# Editing a minibinder against a Chloroflexota MPN domain-containing protein

The target was an MPN domain-containing protein from Chloroflexota.

Target sequence: MDATGNEPLKLPKQLLAEMITHALDKDPEECCGLLVGRGDSATRLRRIRNVHESLSNRFSMDPLDVIEAERDADGRGEEFVAIYHSHTYSQGYPSDTDVRNATENGWTDPFYVLISLVEKTRPVVRAYRISGDGEVAERFIRVLGVGGYTSGTTPPGLVE

Starting binder sequence: MDNWAFIFNLIRRLRKLMKKGNVDPETLLKKAEEIAKEQGEEYYEYFKDSLEEFVEAFLKYFR

Modelled complex:
Amino acid sequence: MDATGNEPLKLPKQLLAEMITHALDKDPEECCGLLVGRGDSATRLRRIRNVHESLSNRFSMDPLDVIEAERDADGRGEEFVAIYHSHTYSQGYPSDTDVRNATENGWTDPFYVLISLVEKTRPVVRAYRISGDGEVAERFIRVLGVGGYTSGTTPPGLVE
Amino acid sequence: MDNWAFIFNLIRRLRKLMKKGNVDPETLLKKAEEIAKEQGEEYYEYFKDSLEEFVEAFLKYFR
Repeated sequence: MDATGNEPLKLPKQLLAEMITHALDKDPEECCGLLVGRGDSATRLRRIRNVHESLSNRFSMDPLDVIEAERDADGRGEEFVAIYHSHTYSQGYPSDTDVRNATENGWTDPFYVLISLVEKTRPVVRAYRISGDGEVAERFIRVLGVGGYTSGTTPPGLVE
Repeated sequence: MDNWAFIFNLIRRLRKLMKKGNVDPETLLKKAEEIAKEQGEEYYEYFKDSLEEFVEAFLKYFR
């Protein structure tokens, strides 16, 4: 099959923009959410409410929002491609806690995406995979739609 | 408390239980409490007031 751990995250430019907008909308609070699609290709984004008591440096997903996201993805034959969240005061790298949670709960195939707002006028977005033995590997984000396909009748444009 | 991976694990385990047969709401809630306690008493304490609502939402979709 494919080399699952080595493929870039394929991300439509509209979803990249929405992630950044979500992070800026919630700043100085951390935001979180899910990228939905198939394999390494995101096609939809779901904002998830962050219900952590310390919103400026941690996140906890609203459990009801996650149930709804699961129901919606299942009904469309889609899967979670990535979890994303923002770091409002730090670099975009998974914490030791993030790595432990991923490995202990089997979140090793989907991407882990971080939006750093440490420089608020220059958001930085990075994607990672976390292996079952806790190794963190950065992955490229291939932004789709650069150079612009805008037809309402077209399958998602793949422009590299 | 960082809960995202726990929530996905909880949904996965409850769906697995539902596949084995009909499960009433009280049994699902008891199982959800057991799973939270397995993660740690602090997880159970954090979630205990919302677990009933969680199970109700879960059953609405997956029943």

Every structure and binding outcome described here was computed, and none was measured.

## Phe8Leu/Ile11Met/Phe54Tyr

For the Phe8Leu/Ile11Met/Phe54Tyr mutant, predicted binding deteriorated, and the starting design remained the incumbent. Binder Phe8 had lain against target Leu34, Met61, Val66, Phe80 and Trp107, while binder Ile11 and Phe54 covered the target helix from Pro63 to Glu70. Reshaping these side chains may have spoiled their fit, but the mutant could not be placed reliably, and no single edit could be blamed.

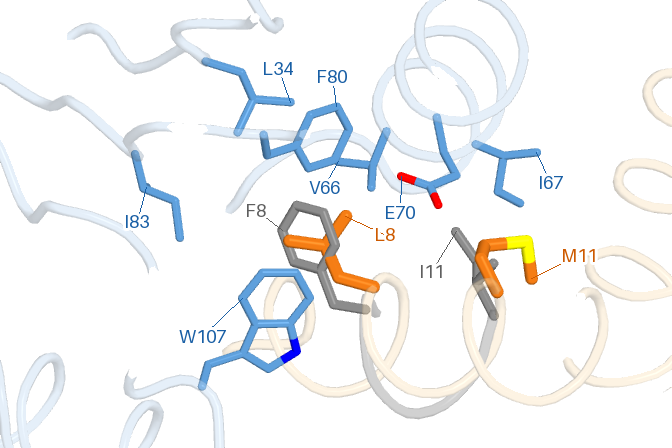
Phe8Leu and Ile11Met, with old side chains gray and new ones orange, near target Val66, Ile67 and Trp107 in blue. In every panel, a dashed line is a polar contact in that particular model; the text goes by what most predictions agree on, which may be fewer bonds.

## Met1Val/Asp2Glu

Predicted affinity following Met1Val/Asp2Glu was about maintained, and the incumbent stayed. In the binder's N-terminal loop, Val1 kept a backbone hydrogen bond to target Ser60 but lost that to His52. Binder Glu2 lacked the aspartate's salt bridge to target Arg58, gained a backbone bond to Asn101 and remained near the like-charged Asp98.

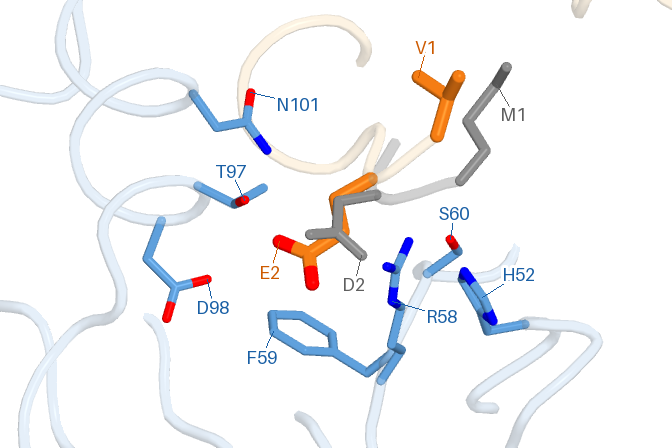
Met1Val and Asp2Glu beside target His52, Arg58, Ser60 and Asp98.

## Asp2Tyr/Phe58Asp

The binder carrying Asp2Tyr/Phe58Asp fell far below the incumbent in predicted binding. No dependable complex emerged. Tyrosine could not preserve the salt bridge to target Arg58, and aspartate put a charge in binder helix 3 where phenylalanine had grazed target Ile67. Either edit could have been responsible.

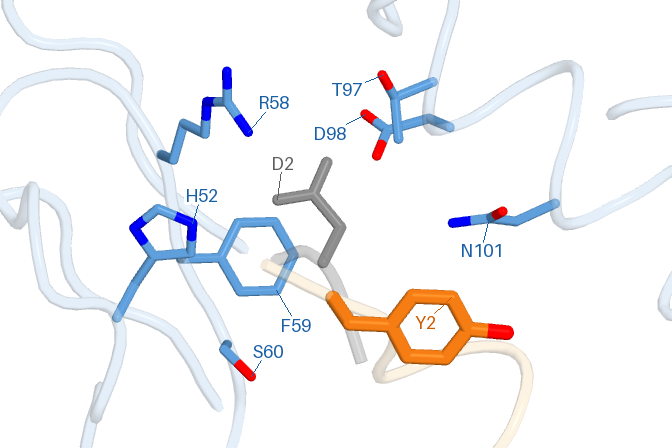
Asp2Tyr near target Arg58, Thr97 and Asp98.

## Phe58Ala

Phe58Ala was predicted to make a far looser binder than the incumbent. Its position on the target became uncertain, which the ring's marginal contact with target Ile67 did not explain. The ring may have supported the binder's own fold in this particular sequence.

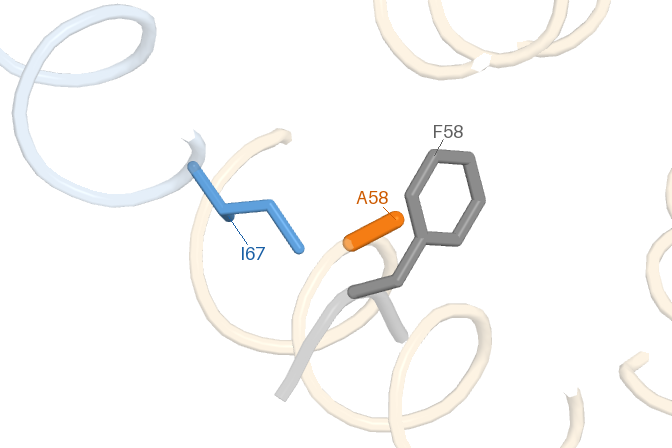
Phe58Ala beside target Ile67.

## Trp4Leu

For the Trp4Leu mutant, computed binding weakened. Trp4, in binder helix 1, had nestled among target residues including Phe59, Met61, Ile83, Trp107 and Tyr112. Leucine gave no reliable arrangement, suggesting that hydrophobic character alone was insufficient here.

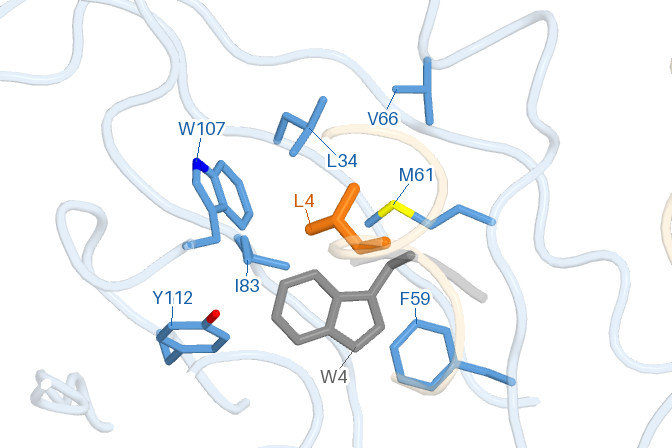
Trp4Leu among target Phe59, Met61, Ile83, Trp107 and Tyr112.

## Ile7Met/Arg15Lys

Modelled affinity following Ile7Met/Arg15Lys stayed near the incumbent's, and the pair was not adopted. In binder helix 1, Met7 retained isoleucine's contact with target Pro63 but lost Met61 and Val66. Binder Lys15, positive like arginine, preserved the salt bridges to target Glu70 and Asp74.

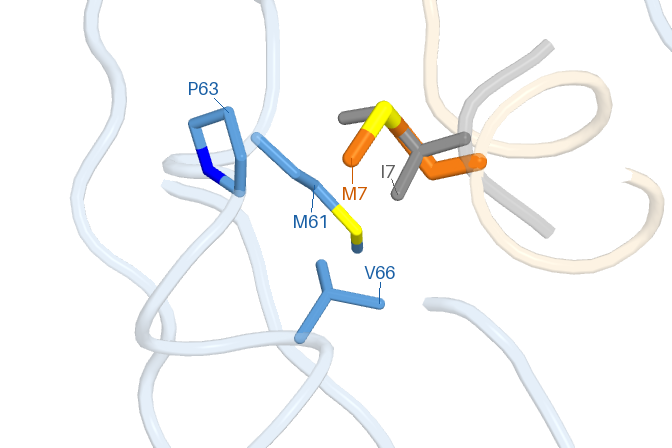
Ile7Met beside target Met61, Pro63 and Val66.

## Ile11Pro

The binder carrying Ile11Pro greatly underperformed the incumbent in predicted binding. Binder Ile11 had rested against target Val66, Ile67 and Glu70, whereas the mutant had no well-defined placement. Proline lacks a backbone amide hydrogen and probably disrupted helix 1.

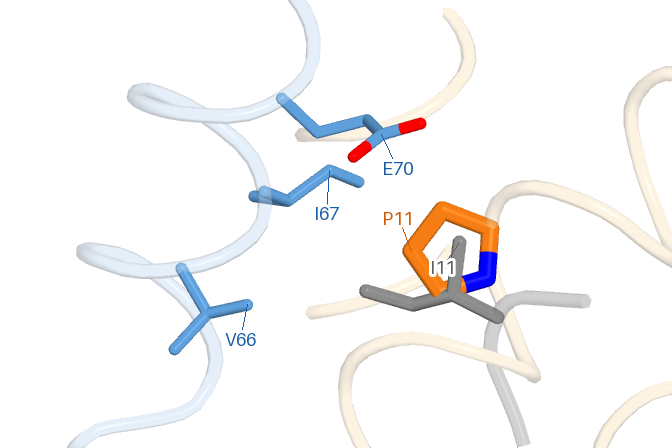
Ile11Pro opposite target Val66, Ile67 and Glu70.

## Asp2Asn/Ala5Gly/Leu28Met

Asp2Asn/Ala5Gly/Leu28Met was predicted to make a tighter binder, which became the incumbent. Binder Asn2 gave up the salt bridge to target Arg58, but hydrogen-bonded to Asp98 and, through its backbone, to Asn101. Binder Gly5 touched target Asn101 and Asn105 more lightly than alanine had, and position 28 in helix 2 made no lasting target contact before or after. Relief of repulsion from target Asp98 was a plausible contribution, although no edit was isolated.

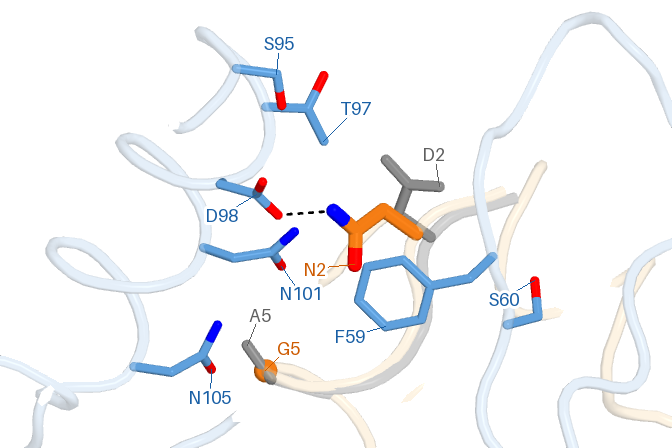
Asp2Asn and Ala5Gly near target Asp98, Asn101 and Asn105.

## Asn2Leu/Ala57Val/Phe58Met

For the Asn2Leu/Ala57Val/Phe58Met mutant, predicted binding was essentially unchanged, so the incumbent stood. Binder Leu2 lost the hydrogen bond to target Asp98 and lay against Arg58 and Thr97. In binder helix 3, Val57 made fuller contact with target Leu64 and Ile67, as did binder Met58 with the latter. Added packing may have offset the lost polar bond.

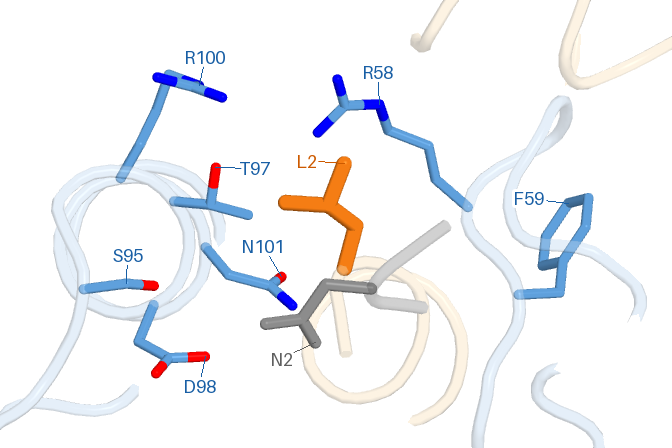
Asn2Leu beside target Arg58, Thr97 and Asp98.

## Trp4Ser/Phe8Ala

Predicted affinity following Trp4Ser/Phe8Ala increased, and both edits were carried forward. Binder Ser4 lost much of tryptophan's packing, but still touched target Met61 and Trp107 and hydrogen-bonded to Asn101. Of the phenylalanine's partners, binder Ala8 retained only target Trp107. Elsewhere, binder Glu42 gained a salt bridge to target Arg100.

Leucine at either position had featured in poorer mutants, so shrinkage alone was an inadequate explanation. Removing both rings together may have let the binder settle differently.

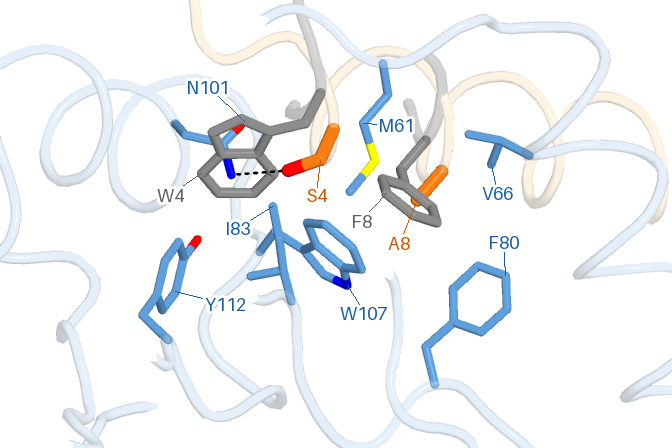
Trp4Ser and Phe8Ala near target Met61, Asn101 and Trp107.

## Ser4Pro/Tyr43Ala/Ala57Lys

The binder carrying Ser4Pro/Tyr43Ala/Ala57Lys underperformed the incumbent in modelled binding. Binder Pro4 reached target Leu34 and Ile83 but lost the hydrogen bond to Asn101. Truncating Tyr43 in binder helix 3 removed hydrogen bonds to target Glu104 and Asn105, while binder Lys57 leaned on target Leu64 and Ile67. The binder also shifted, and the polar losses may have outweighed the new packing.

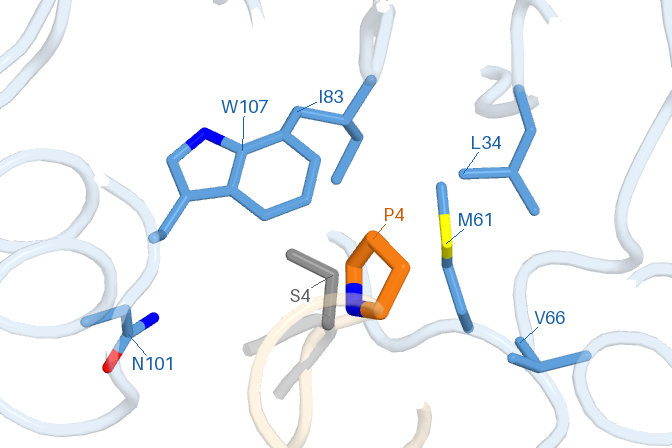
Ser4Pro among target Leu34, Met61, Ile83 and Asn101.

## Ala57Lys

Ala57Lys alone was predicted to tighten binding, giving a new incumbent. Where alanine had only brushed target Leu64 and Ile67, lysine laid its hydrocarbon stem against them and formed a salt bridge with target Glu68. Its chemistry seemed well matched to a hydrophobic patch with an acidic edge. The preceding mutant's decline therefore probably arose from Ser4Pro, Tyr43Ala or both.

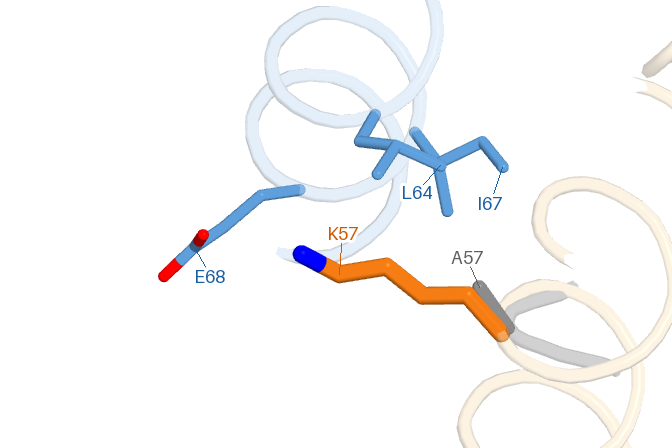
Ala57Lys beside target Leu64, Ile67 and Glu68.

## Arg15Lys/Phe58Ala

For the Arg15Lys/Phe58Ala mutant, predicted binding improved, and both edits were kept. Binder Lys15 maintained the salt bridges to target Glu70 and Asp74, and binder Ala58, like phenylalanine, scarcely met target Ile67. Nearby, binder Tyr61 exchanged contact with target Ile67 for a hydrogen bond to Glu68, and binder Phe62 gained contact with target Ile67 and Asp74.

Phe58Ala had been very damaging in the starting design. Its effect apparently depended on the surrounding sequence, which here may have allowed the end of helix 3 to repack. Neither edit could be credited separately.

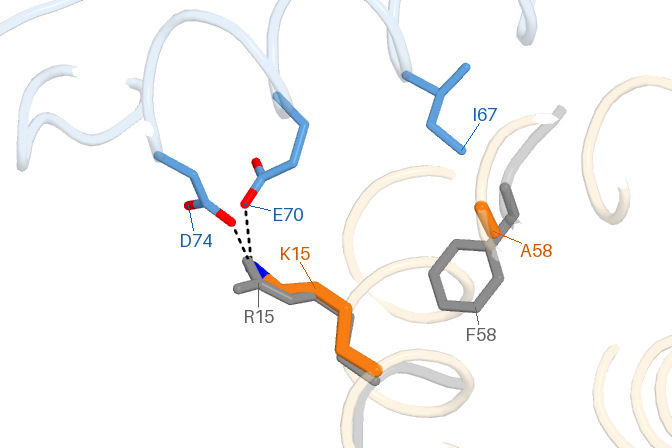
Arg15Lys and Phe58Ala near target Ile67, Glu70 and Asp74.

## Tyr61Lys

Computed affinity following Tyr61Lys dropped far below the incumbent's. The tyrosine had hydrogen-bonded to target Glu68 and lain against Glu68 and Arg71, whereas the mutant could not be positioned with confidence. Lysine lacked both ring and hydroxyl, and target Arg71 may have repelled it.

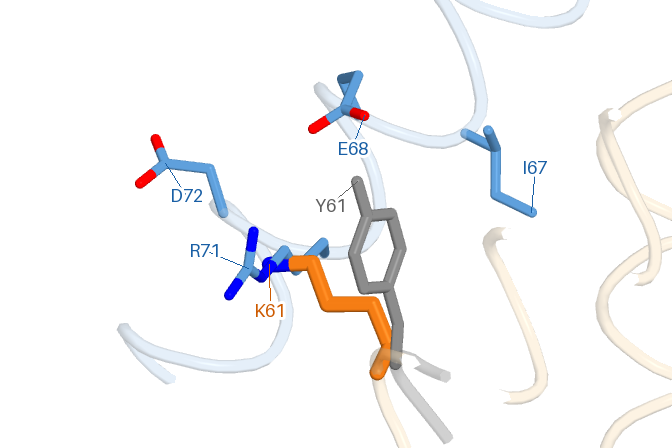
Tyr61Lys, superimposed on the incumbent's pose, near target Glu68 and Arg71.

## Asn2Val/Glu42Arg

The binder carrying Asn2Val/Glu42Arg trailed the incumbent by a wide margin in predicted binding. Binder Val2 lost asparagine's hydrogen bonds to target Thr97, Asp98 and Asn101, and binder Met1 and Ser4 also lost hydrogen bonds. In binder helix 3, Arg42 paired with target Glu104 but replaced the salt bridge to Arg100 with a like-charge encounter. Both the loosened loop and the charge reversal could have contributed.

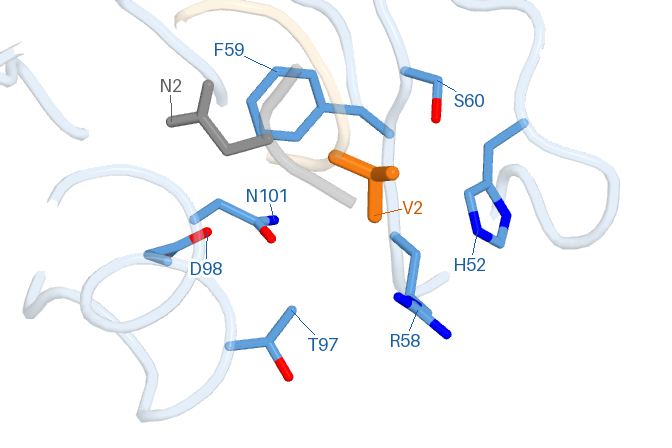
Asn2Val beside target Phe59, Thr97, Asp98 and Asn101.

## Tyr61Met/Phe62Tyr

Tyr61Met/Phe62Tyr was predicted to make a much looser binder than the incumbent. Binder Met61 touched target Glu70, Arg71 and Asp74 but lost the hydrogen bond to Glu68. Binder Tyr62 merely skimmed target Asp74, where phenylalanine had also covered Ile67, Glu70 and Arg71. The distant binder Asn2 lost contacts too. Together with Tyr61Lys, this suggested a preference for tyrosine at position 61, although Phe62Tyr may have shared the blame.

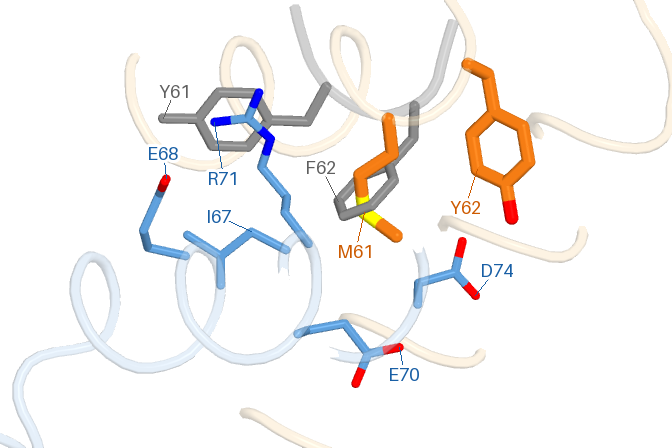
Tyr61Met and Phe62Tyr near target Glu68, Glu70, Arg71 and Asp74.

## The resulting design and its lessons

The best design was the incumbent established by Arg15Lys/Phe58Ala. It carried Asp2Asn/Trp4Ser/Ala5Gly/Phe8Ala/Arg15Lys/Leu28Met/Ala57Lys/Phe58Ala, had a confidently modelled interface and was predicted to bind far better than the start.

Final binder sequence: MNNSGFIANLIRRLKKLMKKGNVDPETMLKKAEEIAKEQGEEYYEYFKDSLEEFVEKALKYFR

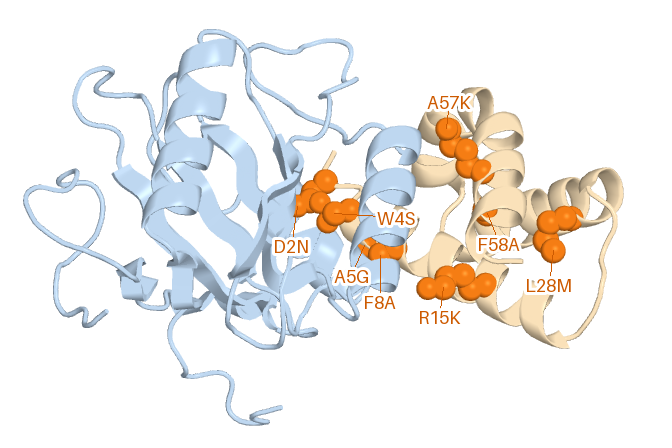
The whole final complex, with the target pale blue, the binder pale orange and side chains that differ from the start as orange spheres.

Along the target helix from Pro63 to Asp74, the predictions favored hydrophobic packing bordered by complementary charges. Binder Ile7, Ile11, Phe54 and Phe62 supplied packing, positive side chains at 15 and 57 met the target's acids, and binder Tyr61 offered both a ring and a hydrogen bond.

Around target Thr97 to Asn105, the predictions favored polar partners on the binder: neutral Asn2, acidic Glu42 and hydrogen-bonding Tyr43. Serine at 4 and alanine at 8, introduced together, were preferred to the original aromatic pair.

The predictions argued against proline at binder position 11, leucine alone at 4, replacement of Tyr61, and valine at 2 combined with arginine at 42. They accepted alanine at 58 only after other edits, so such a truncation is best judged in the sequence that will carry it.